The target was the Activator of Hsp90 ATPase homologue 1/2-like C-terminal domain-containing protein from Actinomycetes.

Target sequence: MIRTGKLSVALPPKEAFRLFTPLGEREWVDHWEPHFPDPVEDDSAPGTVFQTTGHGGTTTWVVVDREPGRRVRYARIAQGTAGTVEVVLDEAEGGSEVTVTYELTALTEDARPELAGFAEHYPEFLREWHDAIARIT

Starting nanobody, numbered sequentially along the chain: QVQLQESGGGLVQAGGSLRLSCTTSGFTDVFNEMSWFRQAPGEEREFVGRIEIDSGTTRYADSVKGRFTISRDNAKNTFYLQMNSLKTEDTAVYYCAAFSFRYLERYWGQGTQVTVSS

Modelled complex:
Amino acid sequence: MIRTGKLSVALPPKEAFRLFTPLGEREWVDHWEPHFPDPVEDDSAPGTVFQTTGHGGTTTWVVVDREPGRRVRYARIAQGTAGTVEVVLDEAEGGSEVTVTYELTALTEDARPELAGFAEHYPEFLREWHDAIARIT
Amino acid sequence: QVQLQESGGGLVQAGGSLRLSCTTSGFTDVFNEMSWFRQAPGEEREFVGRIEIDSGTTRYADSVKGRFTISRDNAKNTFYLQMNSLKTEDTAVYYCAAFSFRYLERYWGQGTQVTVSS
């Protein structure tokens, strides 16, 4: 499954980039608590590992690549899915145009219909990102 | 934070009926789907049925189709599994699970035992 979509953010890319880092997502993602097994000074440096935990288990994240102020890409490994999440920021009138790409593979048969439902819901998913960010910018 | 709690399990004669409940709490407004699963001893967990929360669309495993019905109480954060015409092979621990597209997470309940005697 691969889905790409866009949202506007009312900050220039250098300022908006923080919103898509592990620690920065705490500002707008409800119940987002990244845990770093090793202490970090730079939470989005390539090679950084962190985990987030919910009732469904632990999701492991690895920063795969980063271009500061412009792009960040994560590997995402959860109980039923694995793949990548990429955020690319471009300058736009009024702030940034943010392109978000989810590329996920279902690891279990039970996850296939859930992932298909997510893919169908992707425009609404990104609207929720936009609305959550807008409340704090 | 998110909590799911099943209830209504127990012992029932074959041919009988039971209604299971799944009560949800926490930040439950992000749930997109609610599912029921079951697991008998020594077996893999088996899908029973699913409801899409926004549309009310349901889907069932072939083994329970026509006998089991999923419903929701719109005034409460509660989902039901109505089980009719129960068979001994329906004996299992039944779990409810919620799925959030926002977090790409499935949340499990604790399970409730259903035992169908002949």
């Amino acid at each position: 499954m691969i889905r790409t979509g866009k949202l506007s953010v009312a900050l220039p890319p250098k300022e908006a980039f923080r919103l898509f880092t592990p620690l920065g997502e705490r500002e707008w993602v409800d119940h987002w608590e990244p845990h770093f097994p090793d202490p970090v000074e730079d939470d989005s440096a390539p090679g950084t590992v962190f985990q987030t935990t919910g009732h469904g288990g632990t999701t492991t994240w690895v920063v795969v690549d980063r271009e500061p102020g412009r792009r960040v890409r994560y590997a995402r490994i959860a109980q039923g899915t694995a793949g990548t999440v990429e955020v690319v920021l471009d300058e736009a009138e009024g702030g940034s145009e943010v392109t978000v790409t989810y590329e996920l593979t279902a690891l279990t048969e039970d996850a296939r219909p859930e992932l298909a439902g997510f893919a169908e819901h992707y425009p609404e998913f990104l609207r929720e990102w936009h609305d959550a960010i807008a409340r704090i910018t | 934070q998110v909590q799911l709690q099943e209830s209504g399990g127990g012992l029932v004669q074959a041919g009988g009926s039971l209604r299971l409940s799944c009560t949800t709490s926490g930040f439950t407004d992000v749930f997109n789907e609610m599912s029921w699963f079951r697991q008998a001893p020594g077996e893999e967990r088996e899908f029973v049925g699913r409801i899409e929360i926004d549309s009310g669309t349901t889907r069932y495993a072939d083994s329970v189709k026509g006998r089991f019905t999923i419903s929701r109480d719109n005034a409460k954060n509660t989902f039901y599994l109505q089980m009719n015409s129960l068979k001994t092979e329906d004996t299992a621990v039944y779990y409810c699970a919620a799925f959030s597209f926002r977090y790409l997470e499935r949340y499990w309940g604790q399970g409730t035992q259903v035992t169908v005697s002949s």

All structures were predicted by computation, and all outcomes were calculated from their interfaces rather than measured.

The first step made the change F101H in the binder's CDR3, where the phenylalanine lay against G117, F118 and H121 on a helical part of the target. Relative to the starting design, which served as the baseline, it was predicted to be damaging. The variant could not be placed reliably on the target, perhaps because a smaller, more polar ring covered this surface less well.

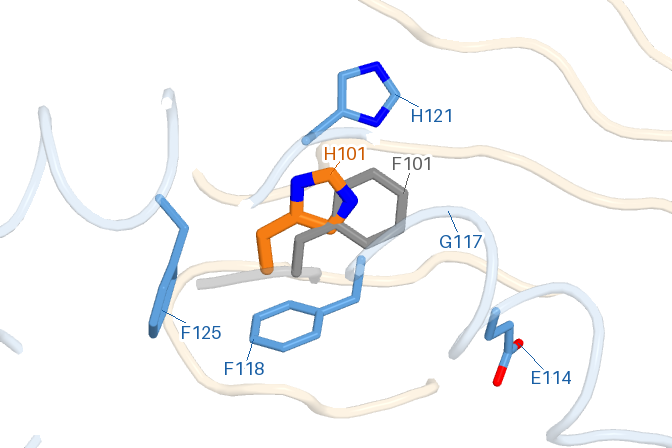
The F101H change, with the old side chain in gray, the new one in orange and target residues, including G117, F118 and H121, in blue. Dashes in these pictures mark polar contacts in a single prediction; the text follows the consensus of the predictions, so the two can differ.

L104Y replaced a CDR3 leucine that packed against target R76, Y102 and F118, with its backbone hydrogen-bonded to that arginine. This change was also predicted to be damaging. No dependable binding mode emerged, and the tyrosine may have been too bulky or polar for the space.

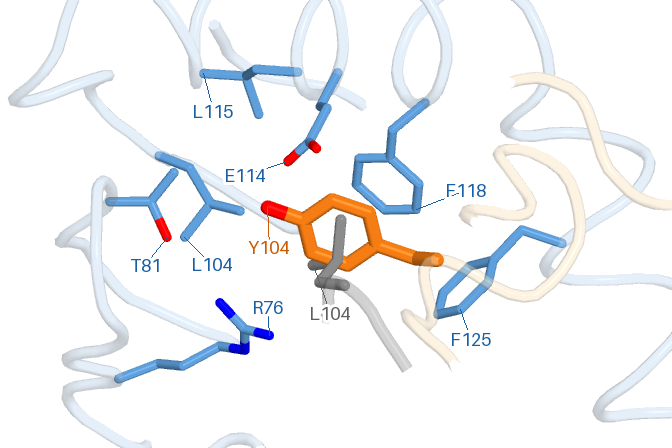
L104Y among target residues including R76, L115 and F118.

F101Y added a hydroxyl to the ring resting on target G117, F118 and H121. It was predicted to be advantageous, and the variant became the baseline. The tyrosine kept the same packing partners, while binder L104 lost its backbone hydrogen bond to target R76. Retaining a full-sized aromatic ring probably preserved the fit, but the contacts did not explain the gain.

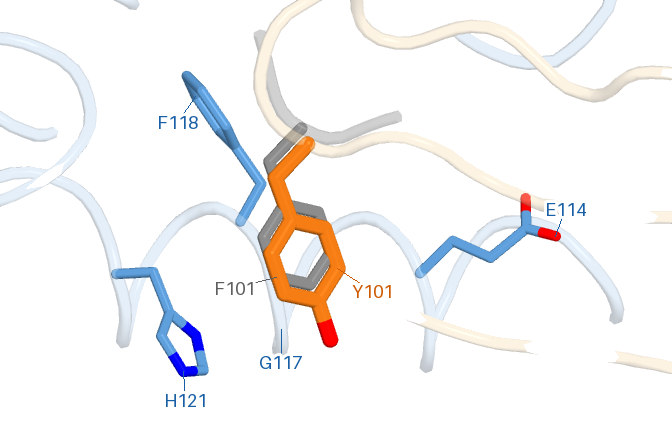
F101Y beside target E114, G117, F118 and H121.

In the next step, R102G removed the CDR3 side chain that formed a salt bridge with target E128. The predicted effect was severely damaging. Glycine only grazed target F125, although binder E105 gained packing against target G54 and a hydrogen bond to the backbone of target H55. These additions apparently could not offset the missing charge pair, and glycine may also have loosened the loop.

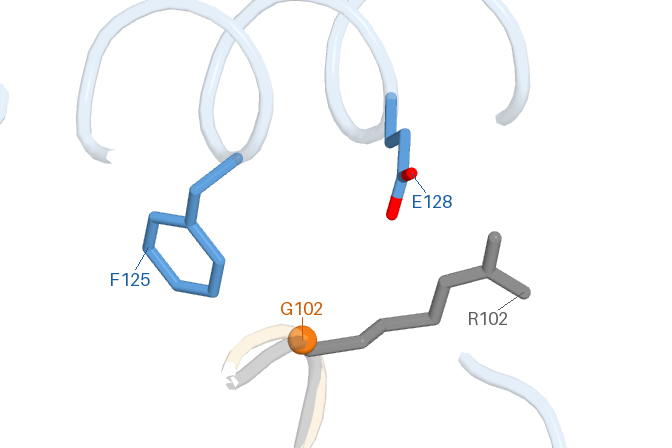
R102G with target F125 and E128.

R102D reversed the charge of the same arginine, the partner of target E128. It too was predicted to be highly damaging, and the complex could not be modelled with confidence. Aspartate would be expected to repel the glutamate that arginine had attracted.

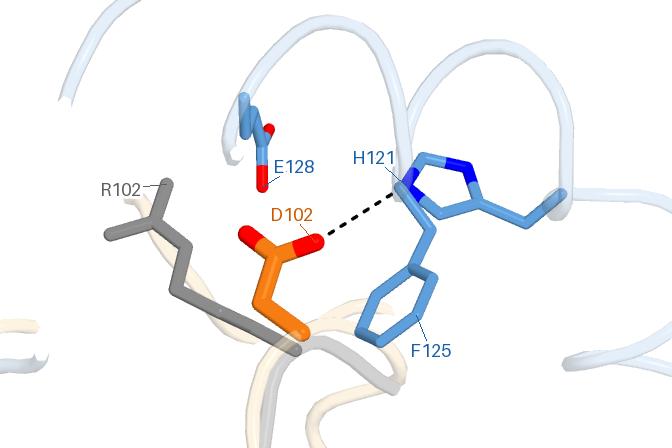
R102D near target H121, F125 and E128.

L104I exchanged the binder leucine lying against target R76, Y102 and F118 for its isomer. Predicted to be advantageous, it joined F101Y in the baseline. Isoleucine kept those partners, reached the target's own L104 and restored the backbone hydrogen bond to target R76. Elsewhere, binder E52 gained a hydrogen bond to target H121. Branching closer to the backbone probably fitted this largely hydrophobic site more closely, without the bulk of tyrosine.

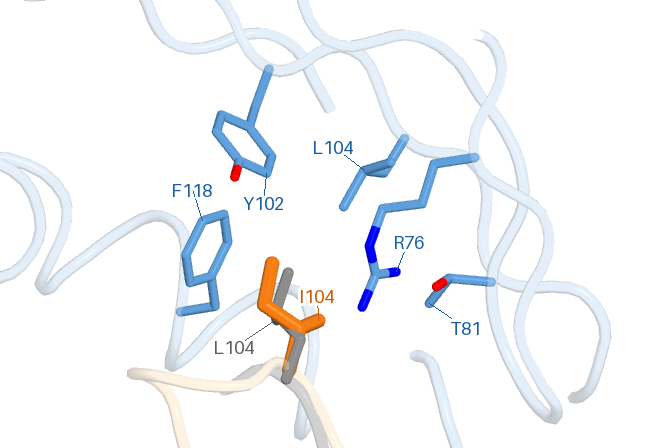
Binder change L104I among target R76, T81, Y102, L104 and F118.

F99K placed a lysine in CDR3 where phenylalanine had rested against target E114. The change was predicted to be strongly damaging and left the binder's placement uncertain. Although a positive charge beside a glutamate might seem suitable, the ring's flat packing surface may have mattered more.

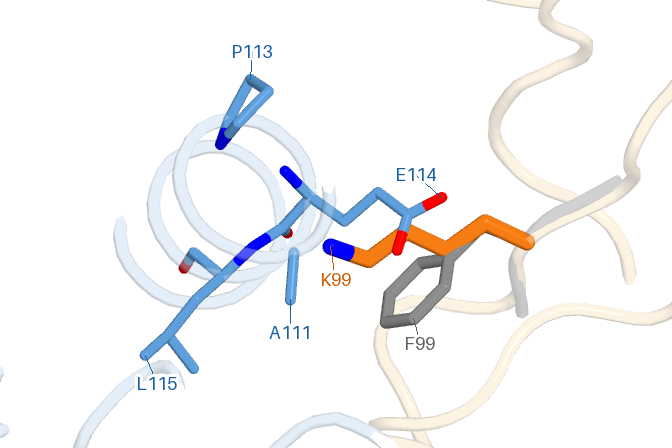
F99K near target P113 and E114, with the variant superimposed on the earlier design's pose.

F99R substituted arginine for the same ring against target E114. Again the prediction was of severe damage. Arginine packed against E114 and hydrogen-bonded to its backbone, but the binder shifted. Its V2 and F27 lost contact with target H55, F27 also left target H31, and its R102 approached the like-charged target R135. Despite new packing by binder Y101 and Y103, the result suggested that phenylalanine helped maintain a more favorable orientation.

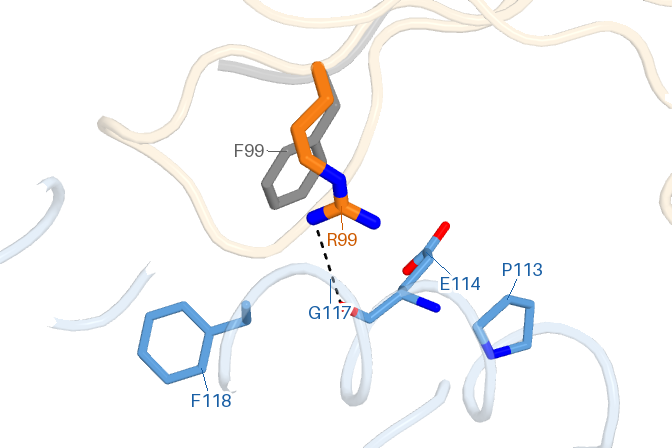
F99R beside target P113, E114, G117 and F118, with the old binder superimposed on the new pose.

Y103R altered a CDR3 tyrosine that hydrogen-bonded to the backbone of target D30 and, through its own backbone, to target R76. This step was predicted to be highly damaging. Arginine retained both bonds and added packing against target H31, so the contacts offered no explanation. One possibility was that its charge was unwelcome near target R76.

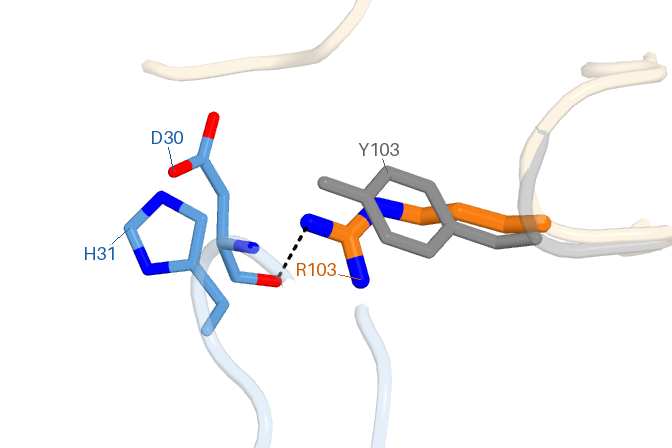
Y103R with target D30 and H31.

R106K shortened a CDR3 residue that packed against and formed salt bridges with target D110 and E114, and also hydrogen-bonded to the D110 backbone. The change was predicted to be tolerated, with essentially no effect, and the baseline kept its arginine. Lysine preserved both salt bridges and the packing on E114, suggesting that the backbone bond was dispensable.

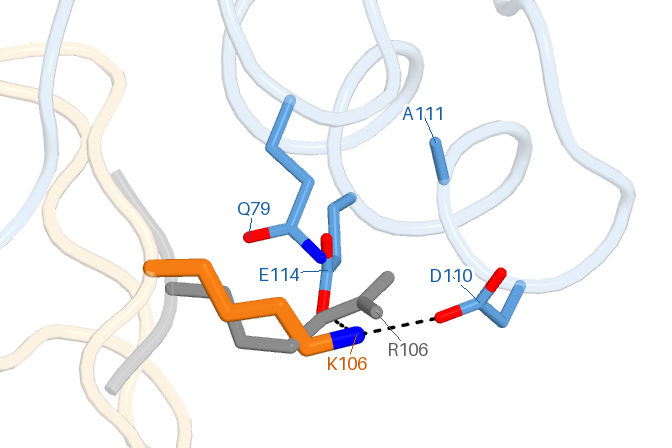
R106K beside target Q79, D110, A111 and E114.

In CDR2, R50Y replaced an arginine that only brushed target P113. It was predicted to be damaging. Tyrosine made no consistent contact with the target, although binder Y103 and E105 gained contacts with target H55. The arginine's charge may have complemented the nearby acidic surface from a distance.

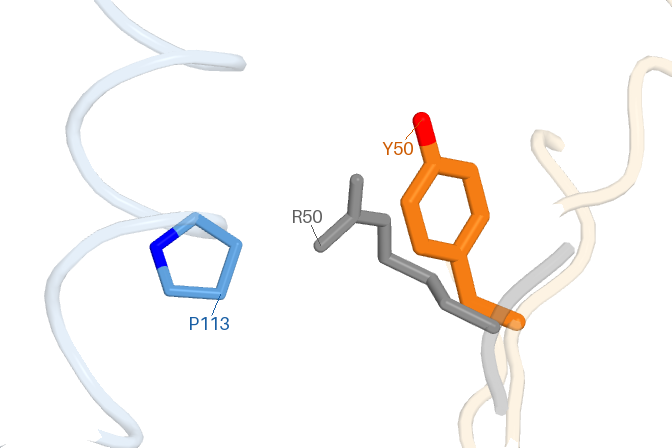
R50Y near target P113.

Y107R changed the CDR3 tyrosine that lay against target loop residues H55 and G56. The outcome was predicted to be severely damaging, and no reliable arrangement of the complex was obtained. A flat ring probably suited the histidine and the exposed glycine backbone better than a flexible, charged chain did.

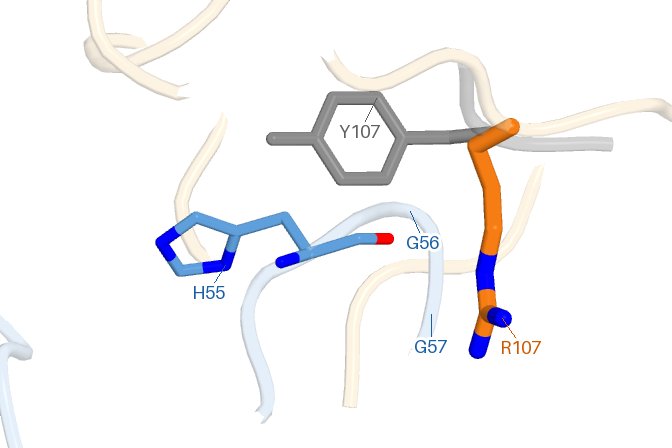
Y107R alongside target H55, G56 and G57.

E33I, in CDR1, replaced a glutamate in marginal contact with target P113, E114 and G117. This change was predicted to be advantageous and was carried into the baseline. Isoleucine packed against target E114, while the hydrogen bond between binder E52 and target H121 disappeared. The likely benefit was the exchange of a negative charge near E114 for a nonpolar surface that could rest against it.

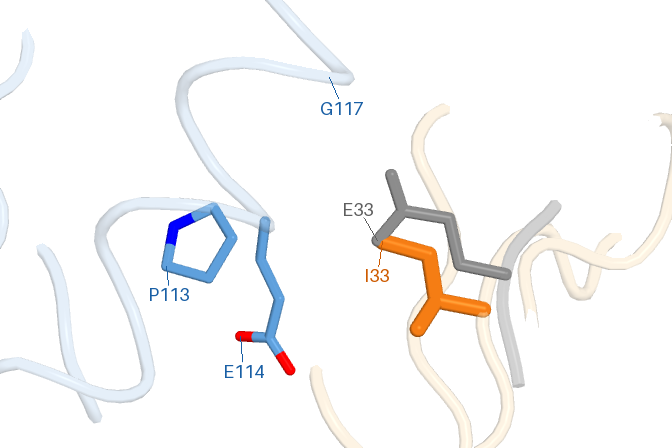
E33I with target P113, E114 and G117.

R102N put a neutral amide in place of the arginine salt-bridged to target E128. Against the updated baseline, it was predicted to be damaging. Asparagine made only glancing contact with target F125 and E128. As with glycine and aspartate, the penalty was consistent with a need for both reach and positive charge.

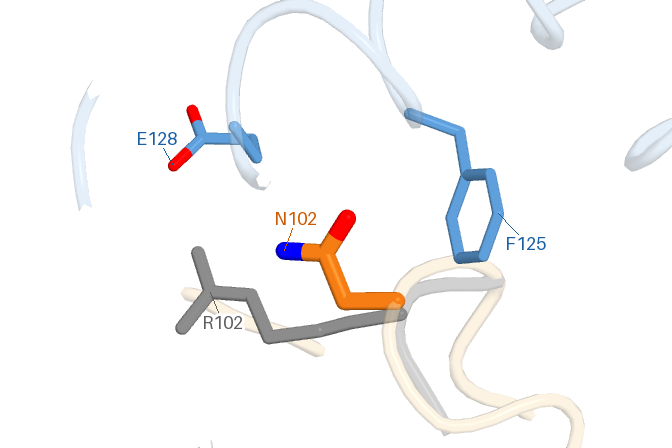
R102N beside target F125 and E128.

R106F introduced an aromatic ring where arginine hydrogen-bonded to the backbone of target D110 and paired with target E114. It was predicted to be tolerated, offering no clear gain, and was not retained. Phenylalanine packed against target D110, A111 and E114, while binder R50 left target P113 to form a salt bridge with E114. The new packing and substitute charge pair may together have balanced the losses.

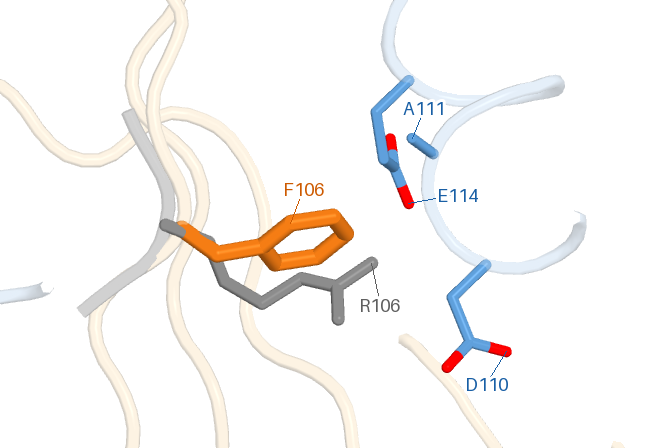
R106F with target D110, A111 and E114.

R106Y replaced the same arginine, with its bonds to target D110 and E114, by tyrosine. Here the predicted effect was strongly damaging. Tyrosine hydrogen-bonded to the D110 backbone, binder R50 again paired with E114, and binder W108 gained contact with target G56. The packing seen with phenylalanine was absent, however, so accommodating the hydroxyl may have held the ring away from the surface.

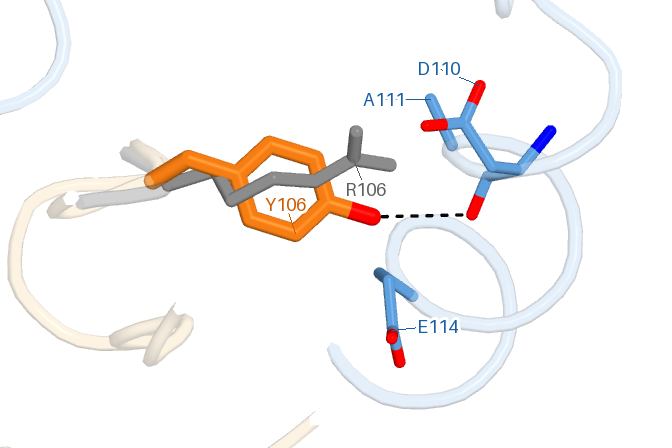
R106Y with target D110, A111 and E114.

R50N shortened the CDR2 arginine, which in this baseline packed against target P113. The step was predicted to be damaging. Asparagine scarcely reached the proline. Binder Y103 and R106 lost their hydrogen bonds to the target backbone, and binder I104 traded contact with target L104 for F125, while binder F47 gained contact with target D110. Together with R50Y, this suggested that a long, positive side chain here supported the wider interface.

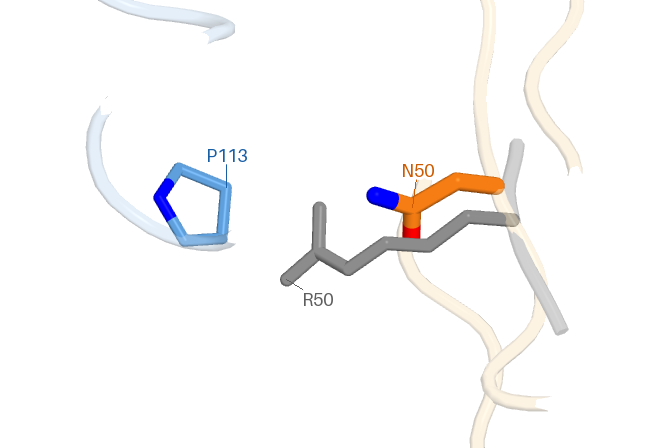
R50N near target P113.

F99H put a smaller, polar ring in place of the phenylalanine against target E114. It was predicted to be damaging. The binder adopted a different pose, in which histidine packed against and hydrogen-bonded to target E128. Like lysine and arginine, it apparently could not anchor the original arrangement.

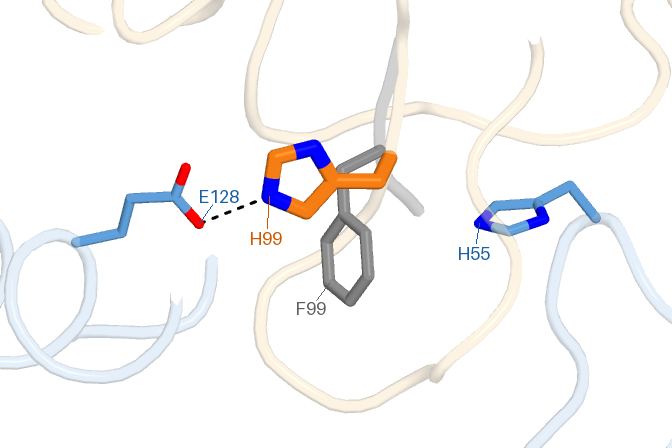
F99H with target H55 and E128, with the old binder superimposed on the new pose.

The best design of the series carried E33I+F101Y+L104I. Together these changes were predicted to be highly advantageous relative to the start, and the interface was modelled with confidence.

Final nanobody sequence: QVQLQESGGGLVQAGGSLRLSCTTSGFTDVFNIMSWFRQAPGEEREFVGRIEIDSGTTRYADSVKGRFTISRDNAKNTFYLQMNSLKTEDTAVYYCAAFSYRYIERYWGQGTQVTVSS

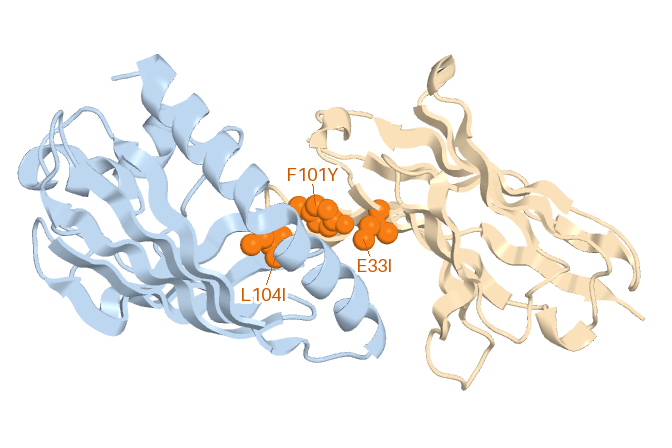
The whole final complex, with the target in pale blue, the binder in pale orange and the side chains that differ from the start as orange spheres.

Overall, the predictions favored an interface carried mainly by CDR3, with phenylalanine at binder position 99 against target E114, tyrosine at 101 over target G117, F118 and H121, and isoleucine at 104 among target R76, Y102, L104 and F118. They also favored keeping binder R102 paired with target E128, and binder Y103 and Y107 at the target loops bearing D30 and H55. Outside CDR3, the preferred residues were a nonpolar isoleucine at position 33, beside target E114, and arginine at 50, beside target P113. Binder position 106, facing target D110 and E114, accepted arginine, lysine or phenylalanine, but not tyrosine.

The predictions disfavored acidic binder residues near target E114 or E128, shorter replacements for binder R102, tyrosine at 104, histidine at 99 or 101, and positive charges in place of the rings at 99, 103 and 107. Charge complementarity thus appeared useful on this target, provided it did not come at the expense of those aromatic side chains.